Designing a minibinder against a Rhizobium GCN5-related N-acetyltransferase

A cysteine on a strand whose backbone is open for pairing is the most distinctive residue of this site. The target is a GCN5-related N-acetyltransferase from Rhizobium, and the binder has 63 residues. All structures and outcomes here come from computation, and none from an experiment.

Target sequence: MNEPRFPNDEGEAAWMVVQVSADEHWNAYHDIRRAVLFEARGLIGYDANHPDDRRDGHFPLLLLLENTPVGAARLDLMDDAAAWVRTVAIRAECQGKGYGRLLMAGLEKFASRHGVKRLVCGARRRRILRGARMDRR

Starting binder: VKHPIPPDNQSALESEEDAVTLYFGGERIRYDLSDPEQRARFERRKAEAYDILLALGMDAPPQ

The predicted pose of the binder on its target:
């Protein structure tokens, strides 16, 4: 008997992190990333057909709250049981509520099921992160 | 298995059987998860790390 992890204490919203697979999941994954990573920053040119989203070893993920997509991320497997955590985004109206932590918790479990022993995040191999600040955006 | 220590502008969570090592904020701290106090300290520090990383907005990568 599997224990459901989403129904919890009564009165709390059920949540889950799922791999993107169905068309509606893909639509939500791209809508969240376009809005948060591009439109909110005044950027255009989001490519919903970017090959990195479907590359072997790359796993688009969604955080669902009561079956509503509220966050998106991608886990990119690497050599040596490592993986990059990419492009974590939470819908603007849902930010500041701890949902990023829920997305990361589900991502950790997903990564563990794929044999990942080391999660890495931050900018890829760029050394310019010294300019990254704690400013709000 | 040994992994390179990430630069200060990267973070990592490395899992072992009874321990975890968190690389965050230029610190490398190993937590013994069989010790309840260390487990609690790890969970607090990890949550703080996630909040900071999410607030930075993680650089907009190639899609």
């Amino acid at each position: 008997m599997n224990e459901p992890r989403f129904p919890n204490d009564e009165g709390e919203a059920a949540w889950m992190v799922v791999q993107v697979s169905a068309d509606e999941h893909w639509n939500a994954y791209h809508d969240i990333r376009r809005a948060v990573l591009f439109e909110a920053r005044g950027l255009i040119g989001y490519d919903a057909n970017h090959p990195d989203d479907r590359r072997d070893g790359h796993f688009p993920l969604l955080l669902l709250l009561e079956n509503t997509p509220v966050g998106a991320a991608r886990l990119d497997l690497m050599d040596d049981a490592a993986a990059w955590v990419r492009t974590v985004a939470i819908r603007a109206e849902c930010q500041g509520k701890g949902y990023g932590r829920l997305l990361m918790a589900g991502l950790e479990k997903f990564a563990s099921r794929h044999g990942v022993k080391r999660l890495v995040c931050g900018a890829r191999r760029r050394r310019i992160l010294r300019g990254a600040r704690m400013d709000r955006r | 298995v040994k992994h390179p220590i990430p630069p200060d502008n990267q973070s990592a969570l490395e899992s072992e059987e009874d321990a975890v090592t968190l690389y965050f904020g230029g610190e490398r701290i190993r937590y013994d998860l069989s010790d309840p106090e260390q487990r609690a300290r790890f969970e607090r520090r990890k949550a703080e790390a996630y909040d900071i990383l999410l607030a930075l907005g993680m650089d907009a990568p190639p899609q």

Binder residues S11, L13 and S15 pair with the backbone of target C121, L119 and K117. The binder's helix lies against target R101, M104 and E108, and its tail reaches target F38, D47 and H50. Each candidate is made by changing binder residues in the current lead, which at first is the starting design.

1. Q10H+D59K replaces a loop glutamine resting on target W84 and a loop aspartate grazing target R41 and A123. This variant is predicted to leave the binder far less able to bind. No reliable bound arrangement emerges. Histidine may fit poorly against the tryptophan, or lysine may be repelled by the arginine, but the two effects cannot be separated.

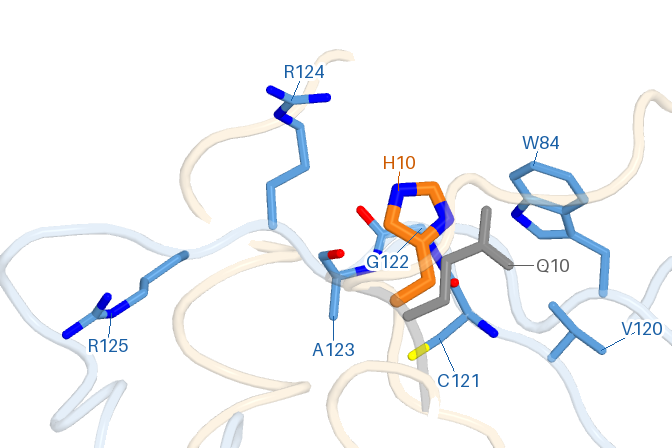
Q10H near target W84 and V120 to R125, with the old side chain gray, the new one orange and target residues blue. In every panel, a dashed line is a polar contact in that particular model; the text follows the consensus of the predictions, so the two can differ.

2. A47K+P61D alters a helix alanine touching target R101 and a tail proline lying on target T87. Carrying both, the binder is greatly impaired in predicted binding relative to the current lead. Binder D61 bonds through its backbone to target R86 and pairs with target R125, but the binder shifts and its K46 stops packing against target E108. The new contacts apparently do not repay the displacement.

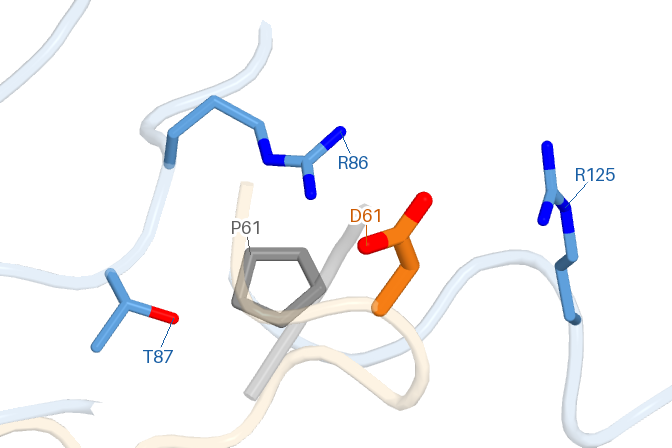
P61D with target R86, T87 and R125.

3. A12L+L13D+Y50E changes strand residues A12, which brushes target R118 to V120, and L13, paired with target L119. Helix residue Y50 covers target M104 and hydrogen-bonds to target E108. Owing to these changes, the modelled complex weakens sharply, with no dependable placement. A likely cause is trading hydrophobic side chains for acids near the target's E108.

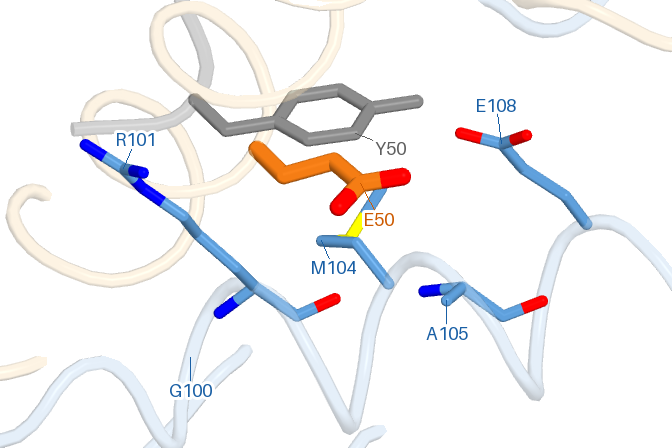
Y50E, overlaid on the earlier pose, with target R101, M104 and E108.

4. Q10H+L13R+Y50I changes the residues that meet target W84, L119 and the M104/E108 pair, respectively. In summary, the prediction is a large setback. The binder finds no convincing position. Isoleucine is hydrophobic but lacks tyrosine's reach and hydroxyl, which may matter, though either other change could be responsible.

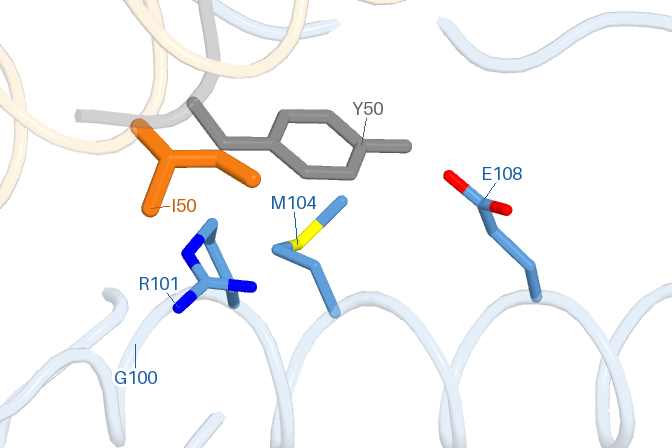
Y50I with target G100, R101, M104 and E108.

5. A47Y+D51A changes two helix residues facing target R101: the alanine touches it and the aspartate forms a salt bridge with it. The variant is expected to bind much less well. Binder Y47 still meets the arginine, but A51 has no lasting contact. Losing the salt bridge is a plausible cause, although the tyrosine's bulk may contribute.

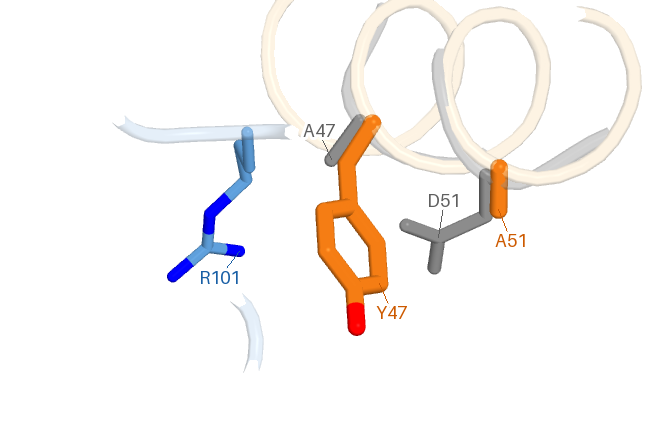
A47Y+D51A with target R101.

6. E14Q+L53F alters a strand glutamate lying against target R118 and a helix leucine just reaching target C121. With this pair, computed binding falls far below the current lead's. No trustworthy complex forms. Glutamine removes a charge that complements the arginine, and phenylalanine may crowd the cysteine.

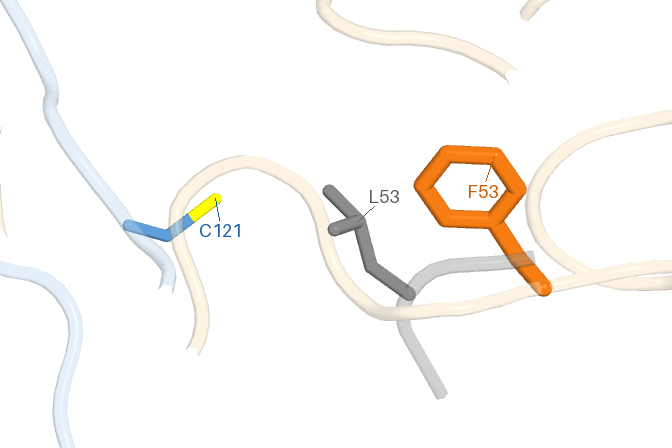
L53F, overlaid on the earlier pose, with target C121.

7. A47Y+D59Y+Q63V changes the alanine at target R101, the aspartate near target R41, and the terminal glutamine, which nestles among target F38, Y46, D47 and H50. The complex is predicted to weaken greatly, and its geometry becomes uncertain. Valine cannot reproduce glutamine's side-chain hydrogen bond to the backbone of target D47, and two added rings may be hard to accommodate.

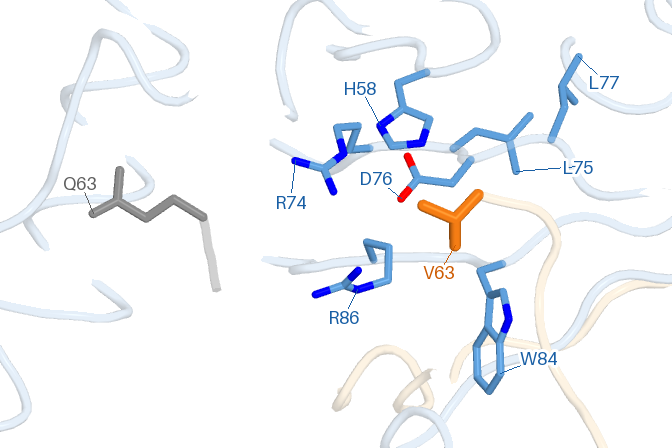
Q63V, overlaid on the earlier pose, with target R74, W84 and R86.

8. L13F+A47K+L53A changes residues that pair with target L119, touch target R101 and skim target C121, respectively. The computed verdict is a major setback. Strand pairing survives, but binder A53 loses contact and K47 sits close to the like-charged target R101. Binder D51 also loses its salt bridge, and K46 its packing on target E108, suggesting a loosened helix.

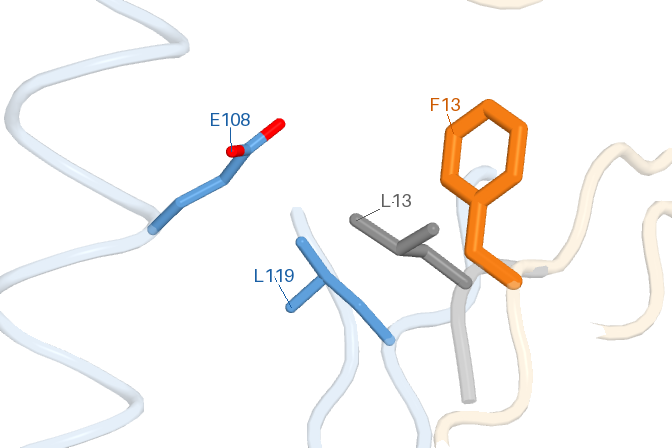
L13F with target E108 and L119.

9. P4R+L13Y replaces a loop proline at the edge of target R118 and the leucine paired with target L119. This is predicted to leave the binder less able to bind. Binder Y13 keeps the pairing and adds packing against target E108 and L119, while R4 has no stable partner and Q63 loses its backbone bond to target R74. The added packing seems not to offset the losses.

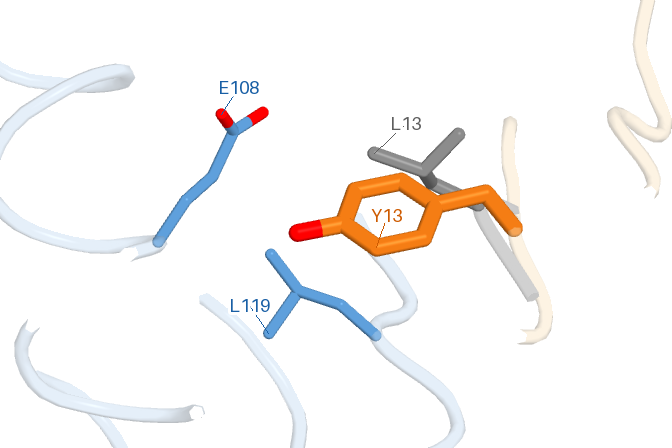
L13Y with target E108 and L119.

10. E14D+L56F+P62L changes the glutamate on target R118, a helix leucine without lasting target contact, and a tail proline grazing target H50. Carrying these, the binder is severely impaired in modelled binding. It cannot be placed with confidence. Aspartate keeps the charge but may be too short to lie along the arginine, though nothing isolates that effect.

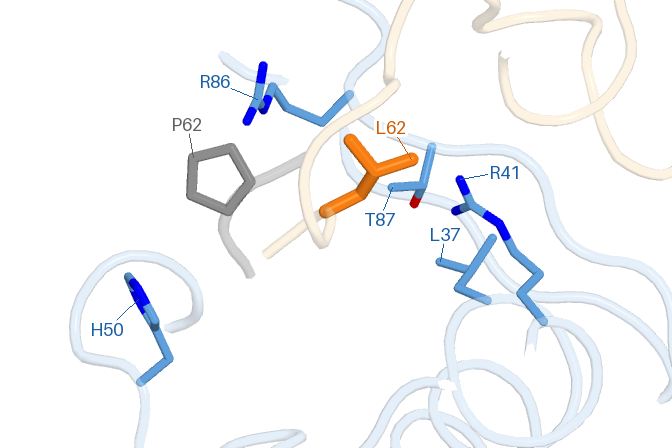
P62L with target L37, R41, H50, R86 and T87.

11. N9D+A47K alters a loop asparagine lightly touching target G122, A123, R126 and L129, along with the alanine at target R101. As a result, the predicted complex weakens drastically. With no credible bound structure, contacts cannot explain the loss.

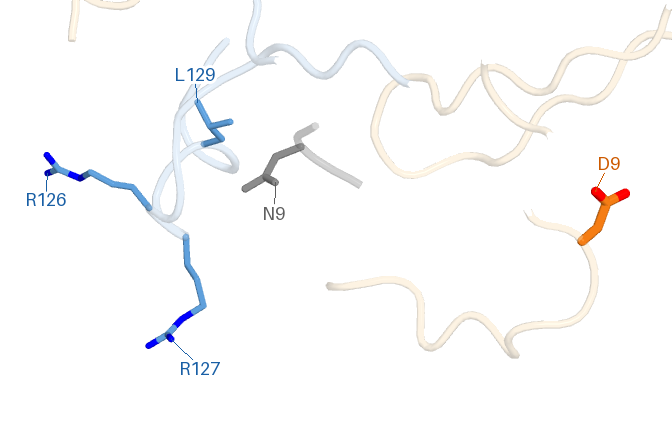
N9D, overlaid on the earlier pose, with target R126, R127 and L129.

12. H3Y+P61N replaces a loop histidine that brushes target R118 and the proline on target T87. The predicted result is an improvement, and this becomes the current lead. Binder Y3 lies against target D80 and R118 and hydrogen-bonds to the D80 backbone, while N61 only skims target R86 and T87. Binder P4 and G57 gain backbone bonds to target R118 and R124, and F24 meets target L129. Tyrosine's ring and hydroxyl plausibly anchor the N-terminus, though neither change is tested alone.

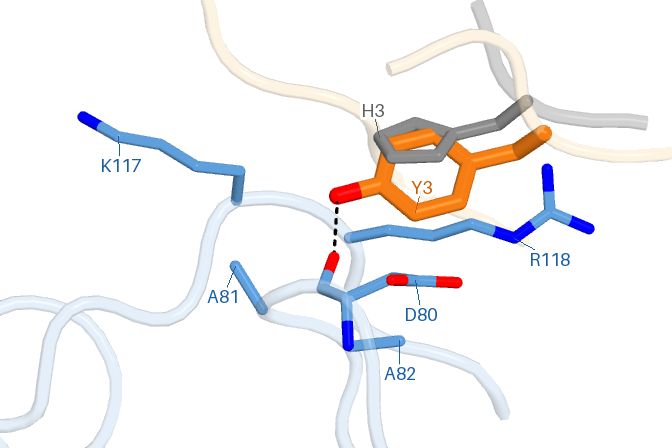
H3Y with target D80, A81, A82, K117 and R118.

13. P4I+L13M+E14Y changes the proline now bonded to target R118, the leucine paired with target L119, and the glutamate now salt-bridged to that same arginine. The variant is expected to be far less able to bind than the current lead. No clear docking remains, perhaps because two partners of target R118 change at once.

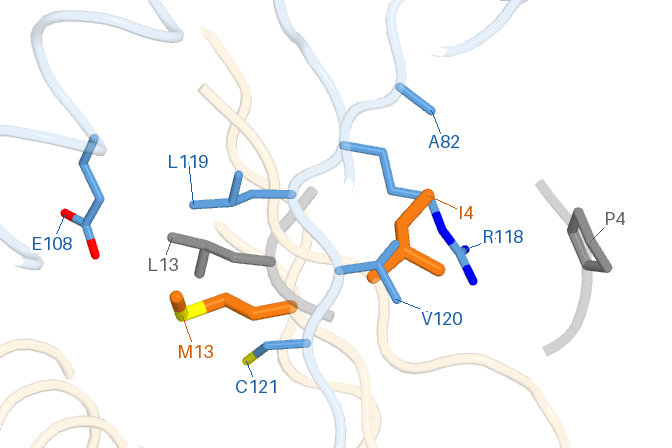
P4I+L13M, overlaid on the earlier pose, with target A82, E108 and R118 to C121.

14. D8E+P62L alters a loop aspartate grazing target R127 to L129 and the proline now resting on target F38. With both, predicted binding is essentially unchanged, so the current lead stays. Binder E8 has no lasting contact, L62 brushes target R33 and T87, and L53 settles against target C121. Packing on target R126, L129 and M134 disappears, suggesting that this region contributes little.

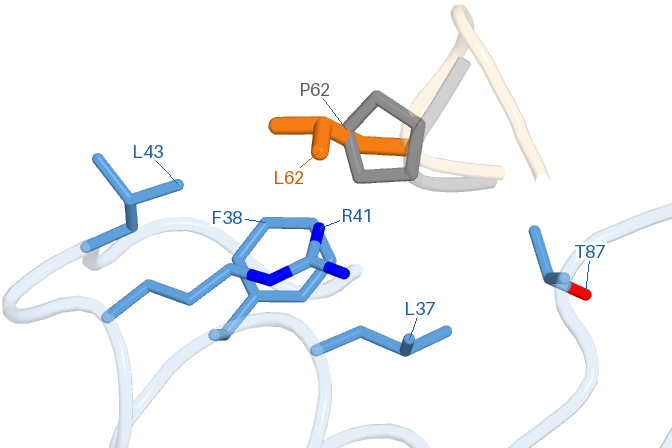
P62L with target L37, F38, R41, L43 and T87.

15. D8R+S11L+A47R changes that same aspartate, the serine paired with target C121, and the alanine at target R101. Owing to this set, the modelled complex strengthens, and all three changes join the current lead. Binder L11 keeps the backbone bond and adds side-chain packing on the cysteine, R8 has no steady partner, and R47 lies against target R101 despite their like charges. Hydrophobic cover for the cysteine is an appealing explanation, but it is not isolated.

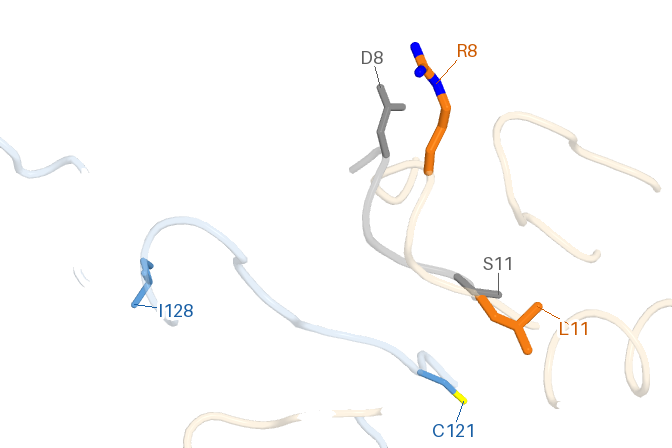
S11L+D8R with target C121 and I128.

16. L11F+L13Y+N61K changes the leucines paired with target C121 and L119, and the asparagine whose backbone now bonds to target R86. Overall, this is a large predicted setback. Both rings pack against the target and the strand stays paired, but binder K61 approaches the positive target R86. Binder V1 and Y3 lose packing on target D80, and P4 its bond to target R118. Repulsion and a loosened N-terminus may both contribute.

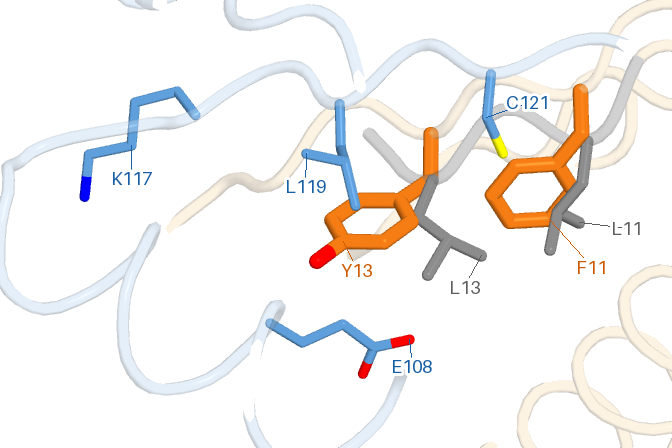
L13Y+L11F with target E108, K117, L119 and C121.

17. N9L+Y50S+N61D replaces the asparagine skimming target C121 to A123, the tyrosine on target M104 and E108, and the asparagine at target R86. This is computed to leave the binder much less able to bind. Binder D61 gains a salt bridge to that arginine and L9 stays peripheral, but S50 loses contact, the binder shifts, and V1 and Y3 leave target D80. Serine is probably too small to fill the tyrosine's place.

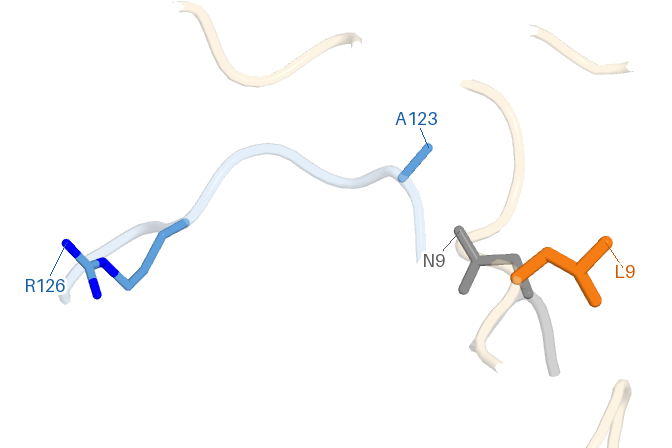
N9L with target A123 and R126.

18. A12K+E14Q+L53M changes the alanine brushing target R118 to V120, the glutamate salt-bridged to target R118, and the leucine on target C121. Carrying these, the binder falls far behind the current lead in predicted binding. Binder M53 spreads over target C121 to A123, and K12 meets target V120 but sits near target R118, whose salt bridge is gone. Binder V1 and P4 also lose contacts. A less favorable charge balance at the arginine likely outweighs the extra packing.

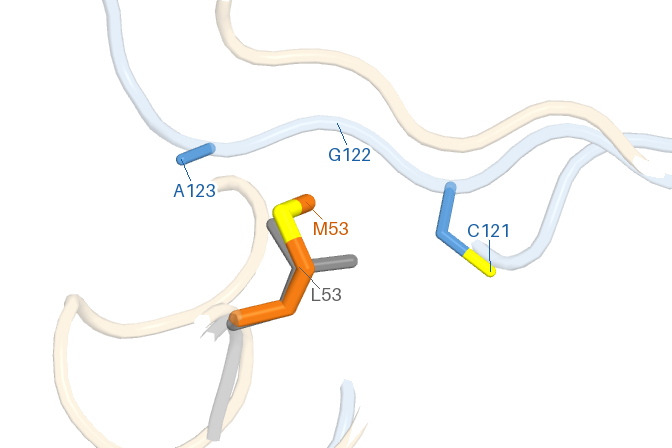
L53M with target C121, G122 and A123.

The best design is candidate 15, which carries H3Y+D8R+S11L+A47R+P61N. It is predicted to bind far better than the start, with a confidently modelled interface.

Final binder: VKYPIPPRNQLALESEEDAVTLYFGGERIRYDLSDPEQRARFERRKREAYDILLALGMDANPQ

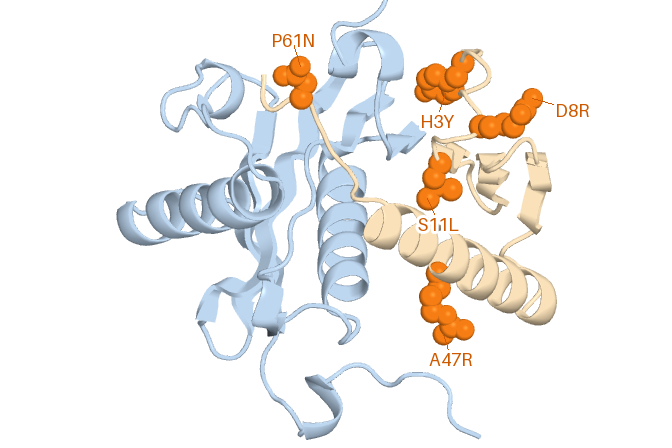
The whole final complex, with the target pale blue, the binder pale orange and side chains that differ from the start as orange spheres.

So what does this target want? Every candidate combines changes, so preferences at single positions are inferences. The predictions favor a binder strand paired through positions 11, 13 and 15 with target C121, L119 and K117, with leucine at 11 and 13 and glutamate at 14 facing target R118. They also favor tyrosine at binder position 3, reaching target D80 and R118.

On the binder's helix, the favored set is Y50 against target M104 and E108, with K46 and D51 opposite the complementary charges of target E108 and R101. Hydrophobic binder residues L53, L54 and M58 cover the patch around target V88 and C121. In the tail, D59 pairs with target R41, a neutral N61 bonds through its backbone to target R86, and P62 rests on target F38.

The predictions argue against replacing binder L13, E14, Y50 or D51, since every candidate doing so loses ground. Lysine at binder position 12 or 61, beside a target arginine, appears only in setbacks, as does aspartate at 61. Charge alone is an incomplete guide: at binder position 47, arginine is part of the best design, while lysine and tyrosine occur only in losing candidates. Above all, the predictions favor added contacts that leave the strand pairing, the helix salt bridges and the N-terminal anchor in place.